# Mutational analysis of a nanobody designed against a poxvirus interleukin-18-binding protein

The target is a poxvirus (Chordopoxvirinae) interleukin-18-binding protein, which sequesters the host cytokine interleukin-18. The site spans strands bearing tyrosines and aliphatic residues, neighbouring loops with exposed phenylalanines, and a short stretch of helix.

Target sequence: MRILFLIAFMYGCVHPYVNADEIKCPNLNIVTSSGEFRCTGCVKFMPNFSYMYWLAKDMRSDEDAKFIEHLGEGIKEDETVSTIDGRIVTLQKVLHVTDTNKFDNYRFTCVLTTIDGVSKKNIWLK

Starting nanobody (VHH) sequence: EVQLVESGGGVVQPGRSLRLSCAASGFTFSYYIMHWVRQAPGKGLEWIGNIYPGGIKFYNPSLKSLVTISRDDSTNTLYLQMNSLRAEDTAIYYCAKQQLEIPEYTPLLDTLYWGKGTLVTVSS

Modelled complex:
Amino acid sequence: MRILFLIAFMYGCVHPYVNADEIKCPNLNIVTSSGEFRCTGCVKFMPNFSYMYWLAKDMRSDEDAKFIEHLGEGIKEDETVSTIDGRIVTLQKVLHVTDTNKFDNYRFTCVLTTIDGVSKKNIWLK
Amino acid sequence: EVQLVESGGGVVQPGRSLRLSCAASGFTFSYYIMHWVRQAPGKGLEWIGNIYPGGIKFYNPSLKSLVTISRDDSTNTLYLQMNSLRAEDTAIYYCAKQQLEIPEYTPLLDTLYWGKGTLVTVSS
Repeated sequence: MRILFLIAFMYGCVHPYVNADEIKCPNLNIVTSSGEFRCTGCVKFMPNFSYMYWLAKDMRSDEDAKFIEHLGEGIKEDETVSTIDGRIVTLQKVLHVTDTNKFDNYRFTCVLTTIDGVSKKNIWLK
Repeated sequence: EVQLVESGGGVVQPGRSLRLSCAASGFTFSYYIMHWVRQAPGKGLEWIGNIYPGGIKFYNPSLKSLVTISRDDSTNTLYLQMNSLRAEDTAIYYCAKQQLEIPEYTPLLDTLYWGKGTLVTVSS
């Protein structure tokens, strides 16, 4: 496991500030609209490895967060939409919460996973 | 206690196929993303791929044509099918569970709980 950490660091930081490739992806952003949470993220030049998904946690329970497909009716996750523009891959994934009473005390988390790391952002129903 | 036990390793001739298994216990297997990772002698770790709850899979592009990951949630078992094995496929193969509650911006390999590994030796 110690070799794992060192090697991952070297691969991820060989040239952290490459000249013409200095394009920064902003943190994950969530836009809310009428029972929808639209998560948007981006990654540089990793179209075959980046994936985005939603998790939901019942904050009244000690159970771990669950994938949306394990929560039954009243909530749905769309397919991830990805677009490539030059060196940037933009990912979007929409969460639909149709039963707001059932999920009123839930925390929702958008997760973007790449080989270099995991980004996440939480949101709640208001 | 979380346990991941890999099996099916051993000595195999080049060009053959091999199926590795990972028996999982101590957690609700069907709820978690599972990974395969390998380490060749004297080399760094190489991510092979993963499989989500529900069966969606992602692979290291350099290995995509050679490997298939599957899971059986009824037996809490993760599988790695490897085909057309070559000497460079000699490595310790690790099963790993991805944790869901982790700090933001955590390196992928630091999100994993690791098995002990199983050795595959591809030798003529």

All structures and outcomes here are computed predictions, and real binding may differ. Numbering is sequential along each chain and follows no antibody scheme. Target residues are identified as such, and all others belong to the binder.

In the starting design, I33 of CDR1 and Y52, P53 and F58 of CDR2 cover an aromatic patch formed by target Y51, Y53, F67 and H70. CDR3 makes backbone hydrogen bonds with target V118 and K120, and its E101 forms a salt bridge with target R107. Each step is compared with the working design, the best one up to that point.

1. P to Q at position 53 (CDR2), together with L to F at position 108 (CDR3), is predicted to be harmful. P53 originally rests against target F67 and H70, and L108 against target T113 and I115. The mutant cannot be placed reliably on the target, so its contacts are unknown. Either mutation could disturb nonpolar packing, and the starting sequence remains the working design.

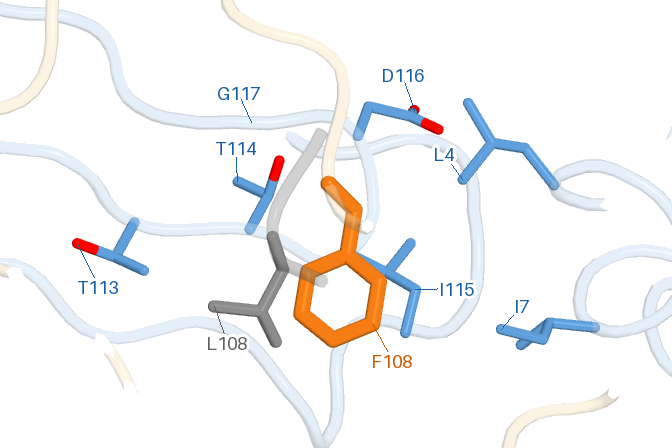
L to F at position 108 near target T113, T114 and I115, with the old side chain gray, the new one orange and target residues blue. Each close-up shows one of several predicted models, with close polar atoms joined by dashes; a bond that most other predictions lack is treated as absent in the text.

2. With Y to F at position 52 (CDR2), predicted affinity increases greatly. Both rings lie against target Y51, Y53 and F67, so removing the hydroxyl preserves the local packing. Elsewhere, L108 and E104 gain hydrogen bonds to the backbone of target I115 and K120, respectively, and N60 meets target F49, while Y32 and Y105 lose their bonds to target D64 and N27. The gain may reflect this wider adjustment, since the contacts at position 52 do not explain it. F52 enters the working design.

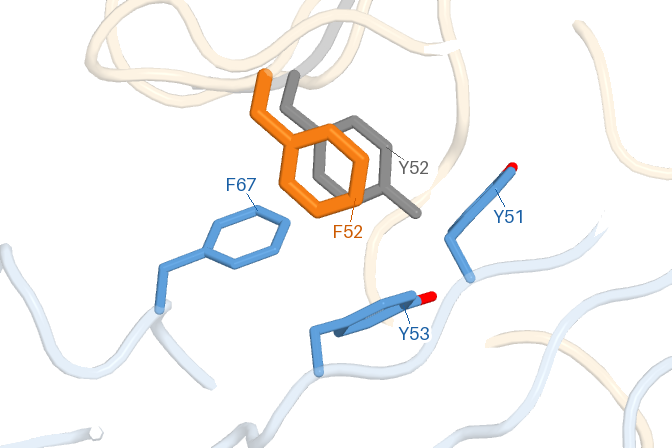
Y to F at position 52, with target Y51, Y53 and F67.

3. The variant with T to L at position 106 and T to L at position 111, both in CDR3, is inferior by the score. Position 106 keeps its backbone hydrogen bond with target V118, and L111 packs against that valine, which T111 only grazed. Among other shifts, Q98 loses a hydrogen bond to target Y51 and N60 leaves target F49. The added hydrophobic contact apparently fails to compensate, and neither leucine is kept.

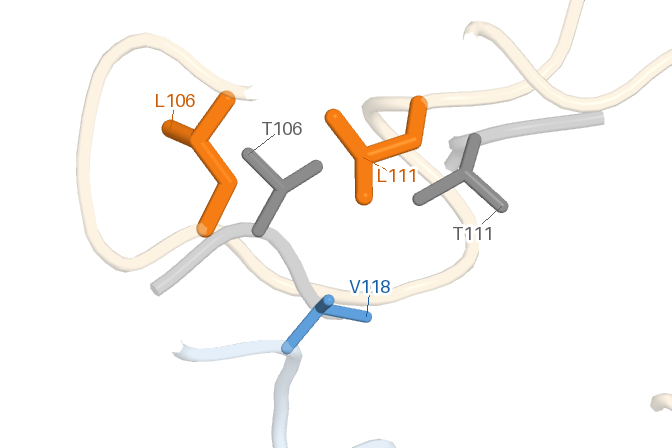
T to L at positions 106 and 111, with target V118.

4. D to G at position 110 (CDR3) decreases predicted affinity. Neither residue makes a lasting contact with the target, yet the contacts of Q98 with target Y51 and N60 with target F49 disappear, while Y32 regains its bond to target D64. Glycine allows more backbone freedom and may act indirectly by loosening the loop. D110 stays.

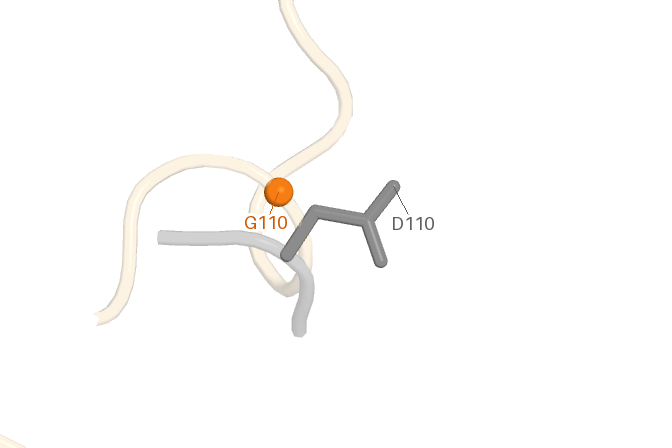
D to G at position 110, with no target residue near enough to draw.

5. F to L at position 52 is predicted to be harmful. Phenylalanine reaches target Y51, Y53 and F67, whereas leucine reaches only target Y51. Although Y32 again bonds to target D64, a smaller, branched side chain seems unable to replace a flat ring across this patch. The working design retains F52.

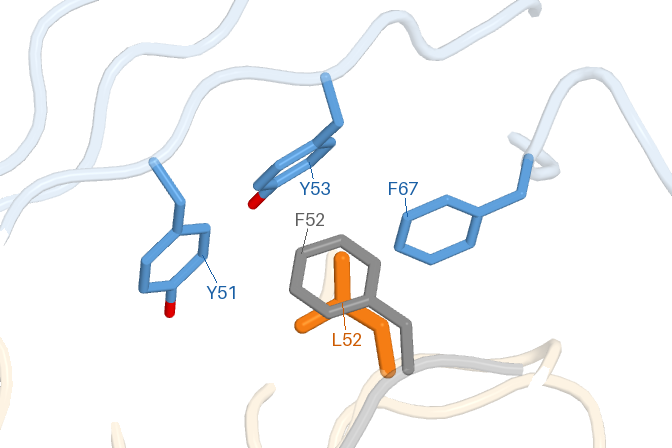
F to L at position 52, with target Y51, Y53 and F67.

6. After P to K at position 107 and L to W at position 108, both in CDR3, predicted affinity decreases sharply. Position 107 only skims the target in either form. W108 still lies against target I115 but lacks the backbone hydrogen bond that L108 made there, and E104 loses a bond to the backbone of target K120. Loss of the rigid proline, the bulk of tryptophan, or both may displace the loop. Both mutations are discarded.

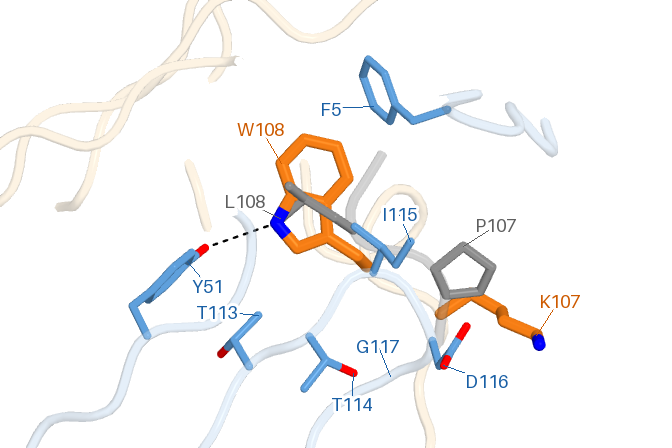
P to K at position 107 and L to W at position 108 near target T113 to G117, with the old binder superimposed on the new pose.

7. The combination of I to P at position 33 (CDR1) and T to V at position 106 (CDR3) is superior by the score. P33 keeps the contact with target F67 but gives up target Y53, and V106 preserves the backbone bond with target V118. Y32 bonds to target D64 and L100 settles against target L55, although G54 loses its bond to target E69, some other packing lapses, and E101 approaches the like charge of target D64. Proline may stiffen CDR1, and valine suits an extended backbone, but their contributions cannot be separated. Both are carried forward.

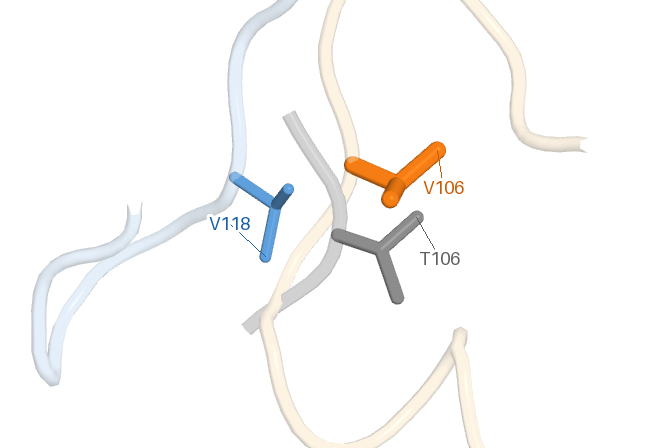
T to V at position 106, with target V118.

8. F to G at position 58 (CDR2) is predicted to be very harmful. The phenylalanine ring lies against target Y51, and glycine, having no side chain, makes no stable contact in its place. CDR3 contacts also rearrange, with Y105 leaving target G117. This single mutation suggests that covering target Y51 from position 58 matters considerably, and F58 is retained.

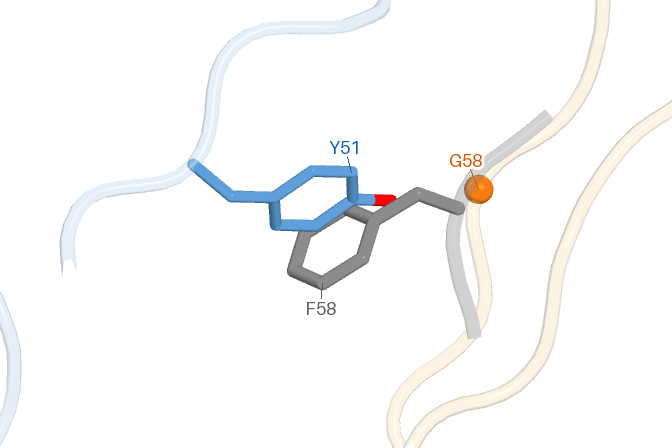
F to G at position 58, with target Y51.

9. F to Y at position 52, which restores the starting residue, is predicted to be helpful. The ring still touches target Y51, Y53 and F67. New packing joins Y31 to target K66, I56 to target Y51 and F58 to target F49, while the losses include the hydrogen bond from N50 to target Y51. The preference is opposite to that in step 2, which suggests that the effect of the hydroxyl depends on the intervening mutations at positions 33 and 106. The working design now carries P33, Y52 and V106.

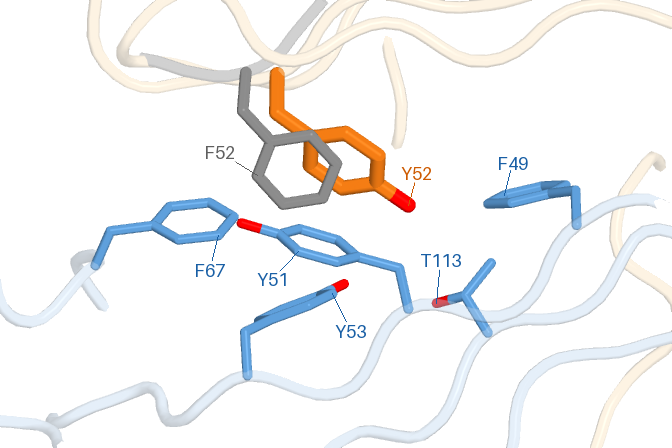
F to Y at position 52, with target F49, Y51, Y53, F67 and T113.

10. Y to N at position 32 (CDR1), paired with V to Y at position 106, is far inferior by the score. Y32 both packs against and hydrogen bonds to target D64, and the shorter asparagine does neither. Y106 maintains the backbone bond with target V118, but W47 parts from target F49 and L100 from target F67. Loss of the Y32 contacts is a plausible cause, though extra bulk at position 106 may contribute. Neither mutation is adopted.

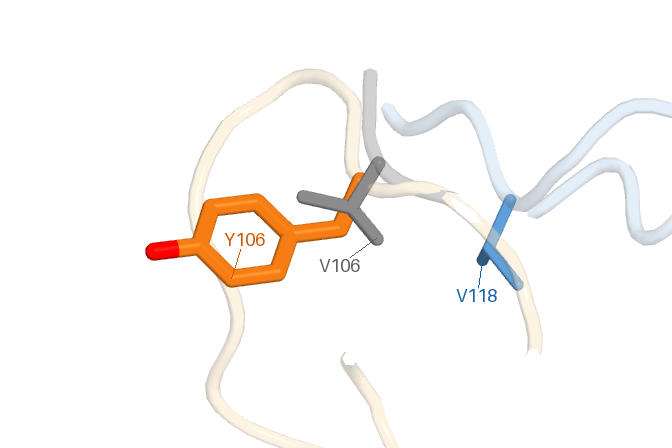
V to Y at position 106 beside target V118, with the old binder superimposed on the new pose.

11. With Y to R at position 52 and T to Q at position 111, predicted affinity decreases greatly. Y52 previously sat among target Y51, Y53 and F67, and T111 against target V118. No dependable arrangement of the mutant complex emerges, so new contacts cannot be assigned. A flexible, charged side chain may suit the aromatic patch poorly, but the glutamine could also be responsible. The working design is unchanged.

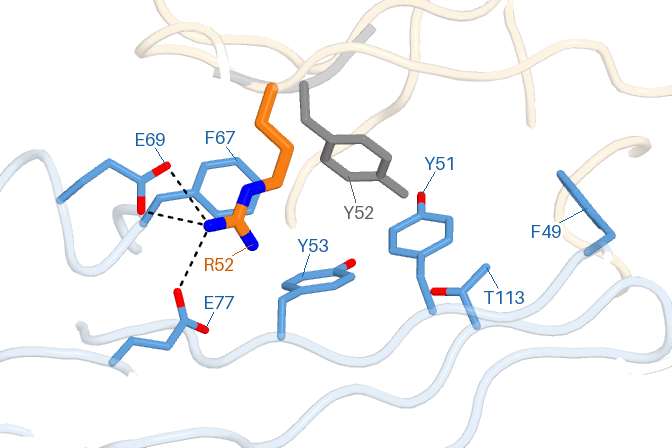
Y to R at position 52, with nearby target residues including Y51, Y53, F67 and E69.

12. I to L at position 102 (CDR3) is predicted to be harmless, with no clear gain. Leucine keeps the backbone hydrogen bond to target K120 but loses the packing of isoleucine against target V118 and K120. The backbone interaction may therefore matter more here than the exact side-chain shape. I102 remains.

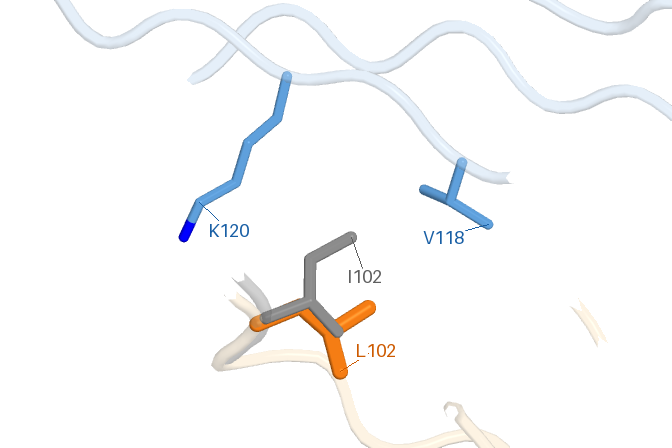
I to L at position 102, with target V118 and K120.

13. Q to N at position 99 (CDR3) leaves predicted affinity about the same. Neither amide engages the target steadily, so shortening the side chain presumably has little to disrupt. Q99 is kept.

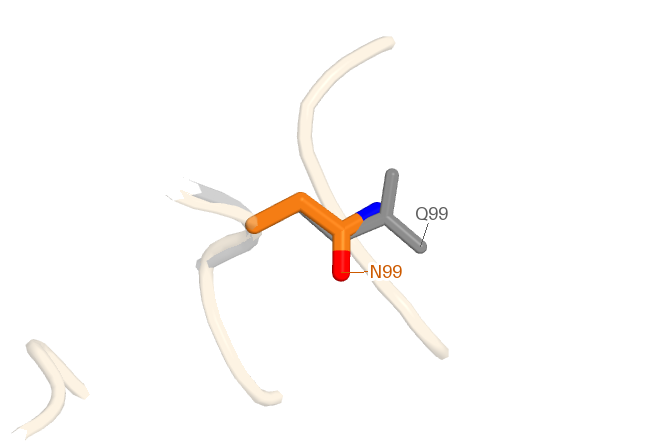
Q to N at position 99, with no target residue within drawing range.

14. S to M at position 30 (CDR1) is roughly equivalent by the score. Both residues merely brush target H70, suggesting that the longer, nonpolar side chain finds little to cover at this edge. A new contact between L108 and target F49 brings no evident benefit, and the mutation is not taken up.

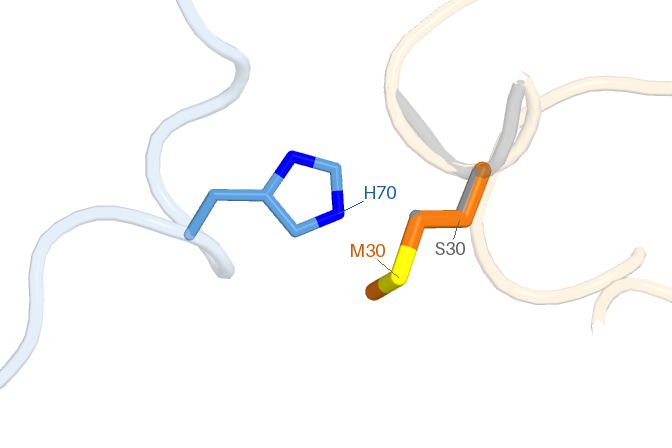
S to M at position 30, with target H70.

15. S to N at position 30 is predicted to be neutral. Asparagine, like serine, has only marginal contact with target H70. Together with step 14, this points to a peripheral position that accepts polar and nonpolar residues. S30 stays.

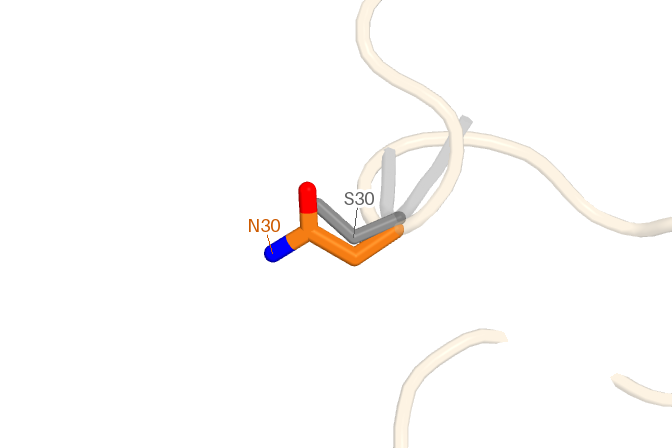
S to N at position 30, with no target residue close enough to show.

16. G to R at position 54 (CDR2), combined with E to W at position 104 (CDR3), decreases predicted affinity. R54 packs against target E69 and forms a salt bridge with it, where glycine hardly made contact. W104 adds packing against target N27 and keeps the backbone bond with target K120. These contacts do not explain the decrease, and neither mutation is retained.

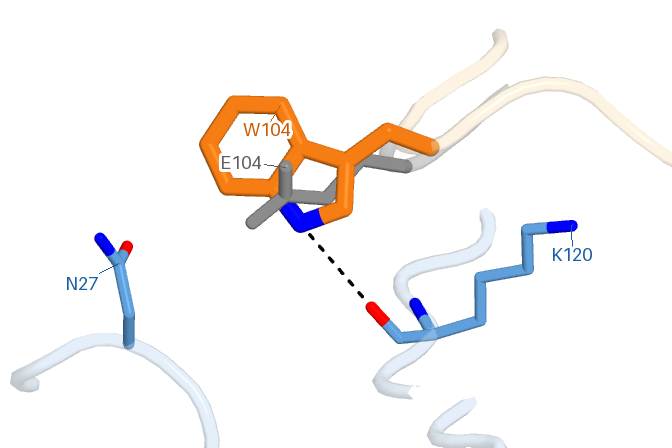
E to W at position 104, with target N27 and K120.

The best design overall is the one from step 9. It differs from the start only by I to P at position 33 and T to V at position 106. Its predicted affinity is far higher than that of the starting design, and its interface is modelled with confidence.

Final sequence: EVQLVESGGGVVQPGRSLRLSCAASGFTFSYYPMHWVRQAPGKGLEWIGNIYPGGIKFYNPSLKSLVTISRDDSTNTLYLQMNSLRAEDTAIYYCAKQQLEIPEYVPLLDTLYWGKGTLVTVSS

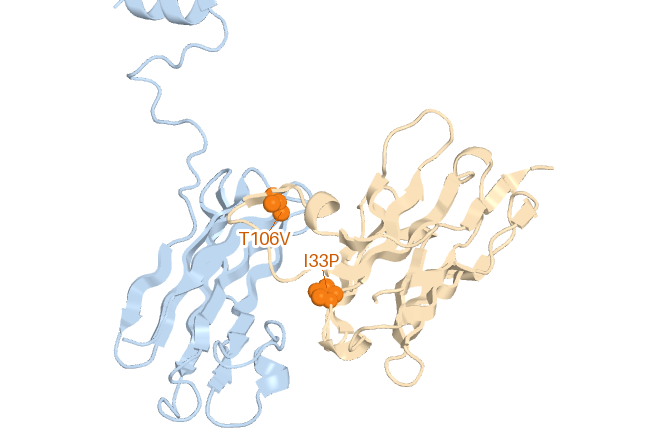
The final complex, with the target pale blue, the binder pale orange and the side chains that differ from the start as orange spheres.

The predictions favor a binder that covers target F49, Y51, Y53 and F67 with rings. Position 52 does best with an aromatic side chain, either tyrosine or phenylalanine depending on the surrounding sequence, and removing the ring of F58 is very costly. W47, P33 and P53 add to this packing, while Y32 holds target D64. In CDR3, the favored design uses the backbone of positions 102, 104 and 106 to bond with target K120 and V118, places L108 against target I115, and pairs E101 with target R107. P33 and V106 are favored as a pair, whereas positions 30, 99 and 102 tolerate the mutations tried without benefit.

The predictions disfavor leucine at position 52 and glycine at position 58 or 110, even though position 110 makes no steady target contact. Replacing Y32 or P53, placing arginine at position 52, and enlarging positions 54, 104, 106, 107, 108 or 111 also accompany poorer predictions, although each of these is tested only alongside a second mutation.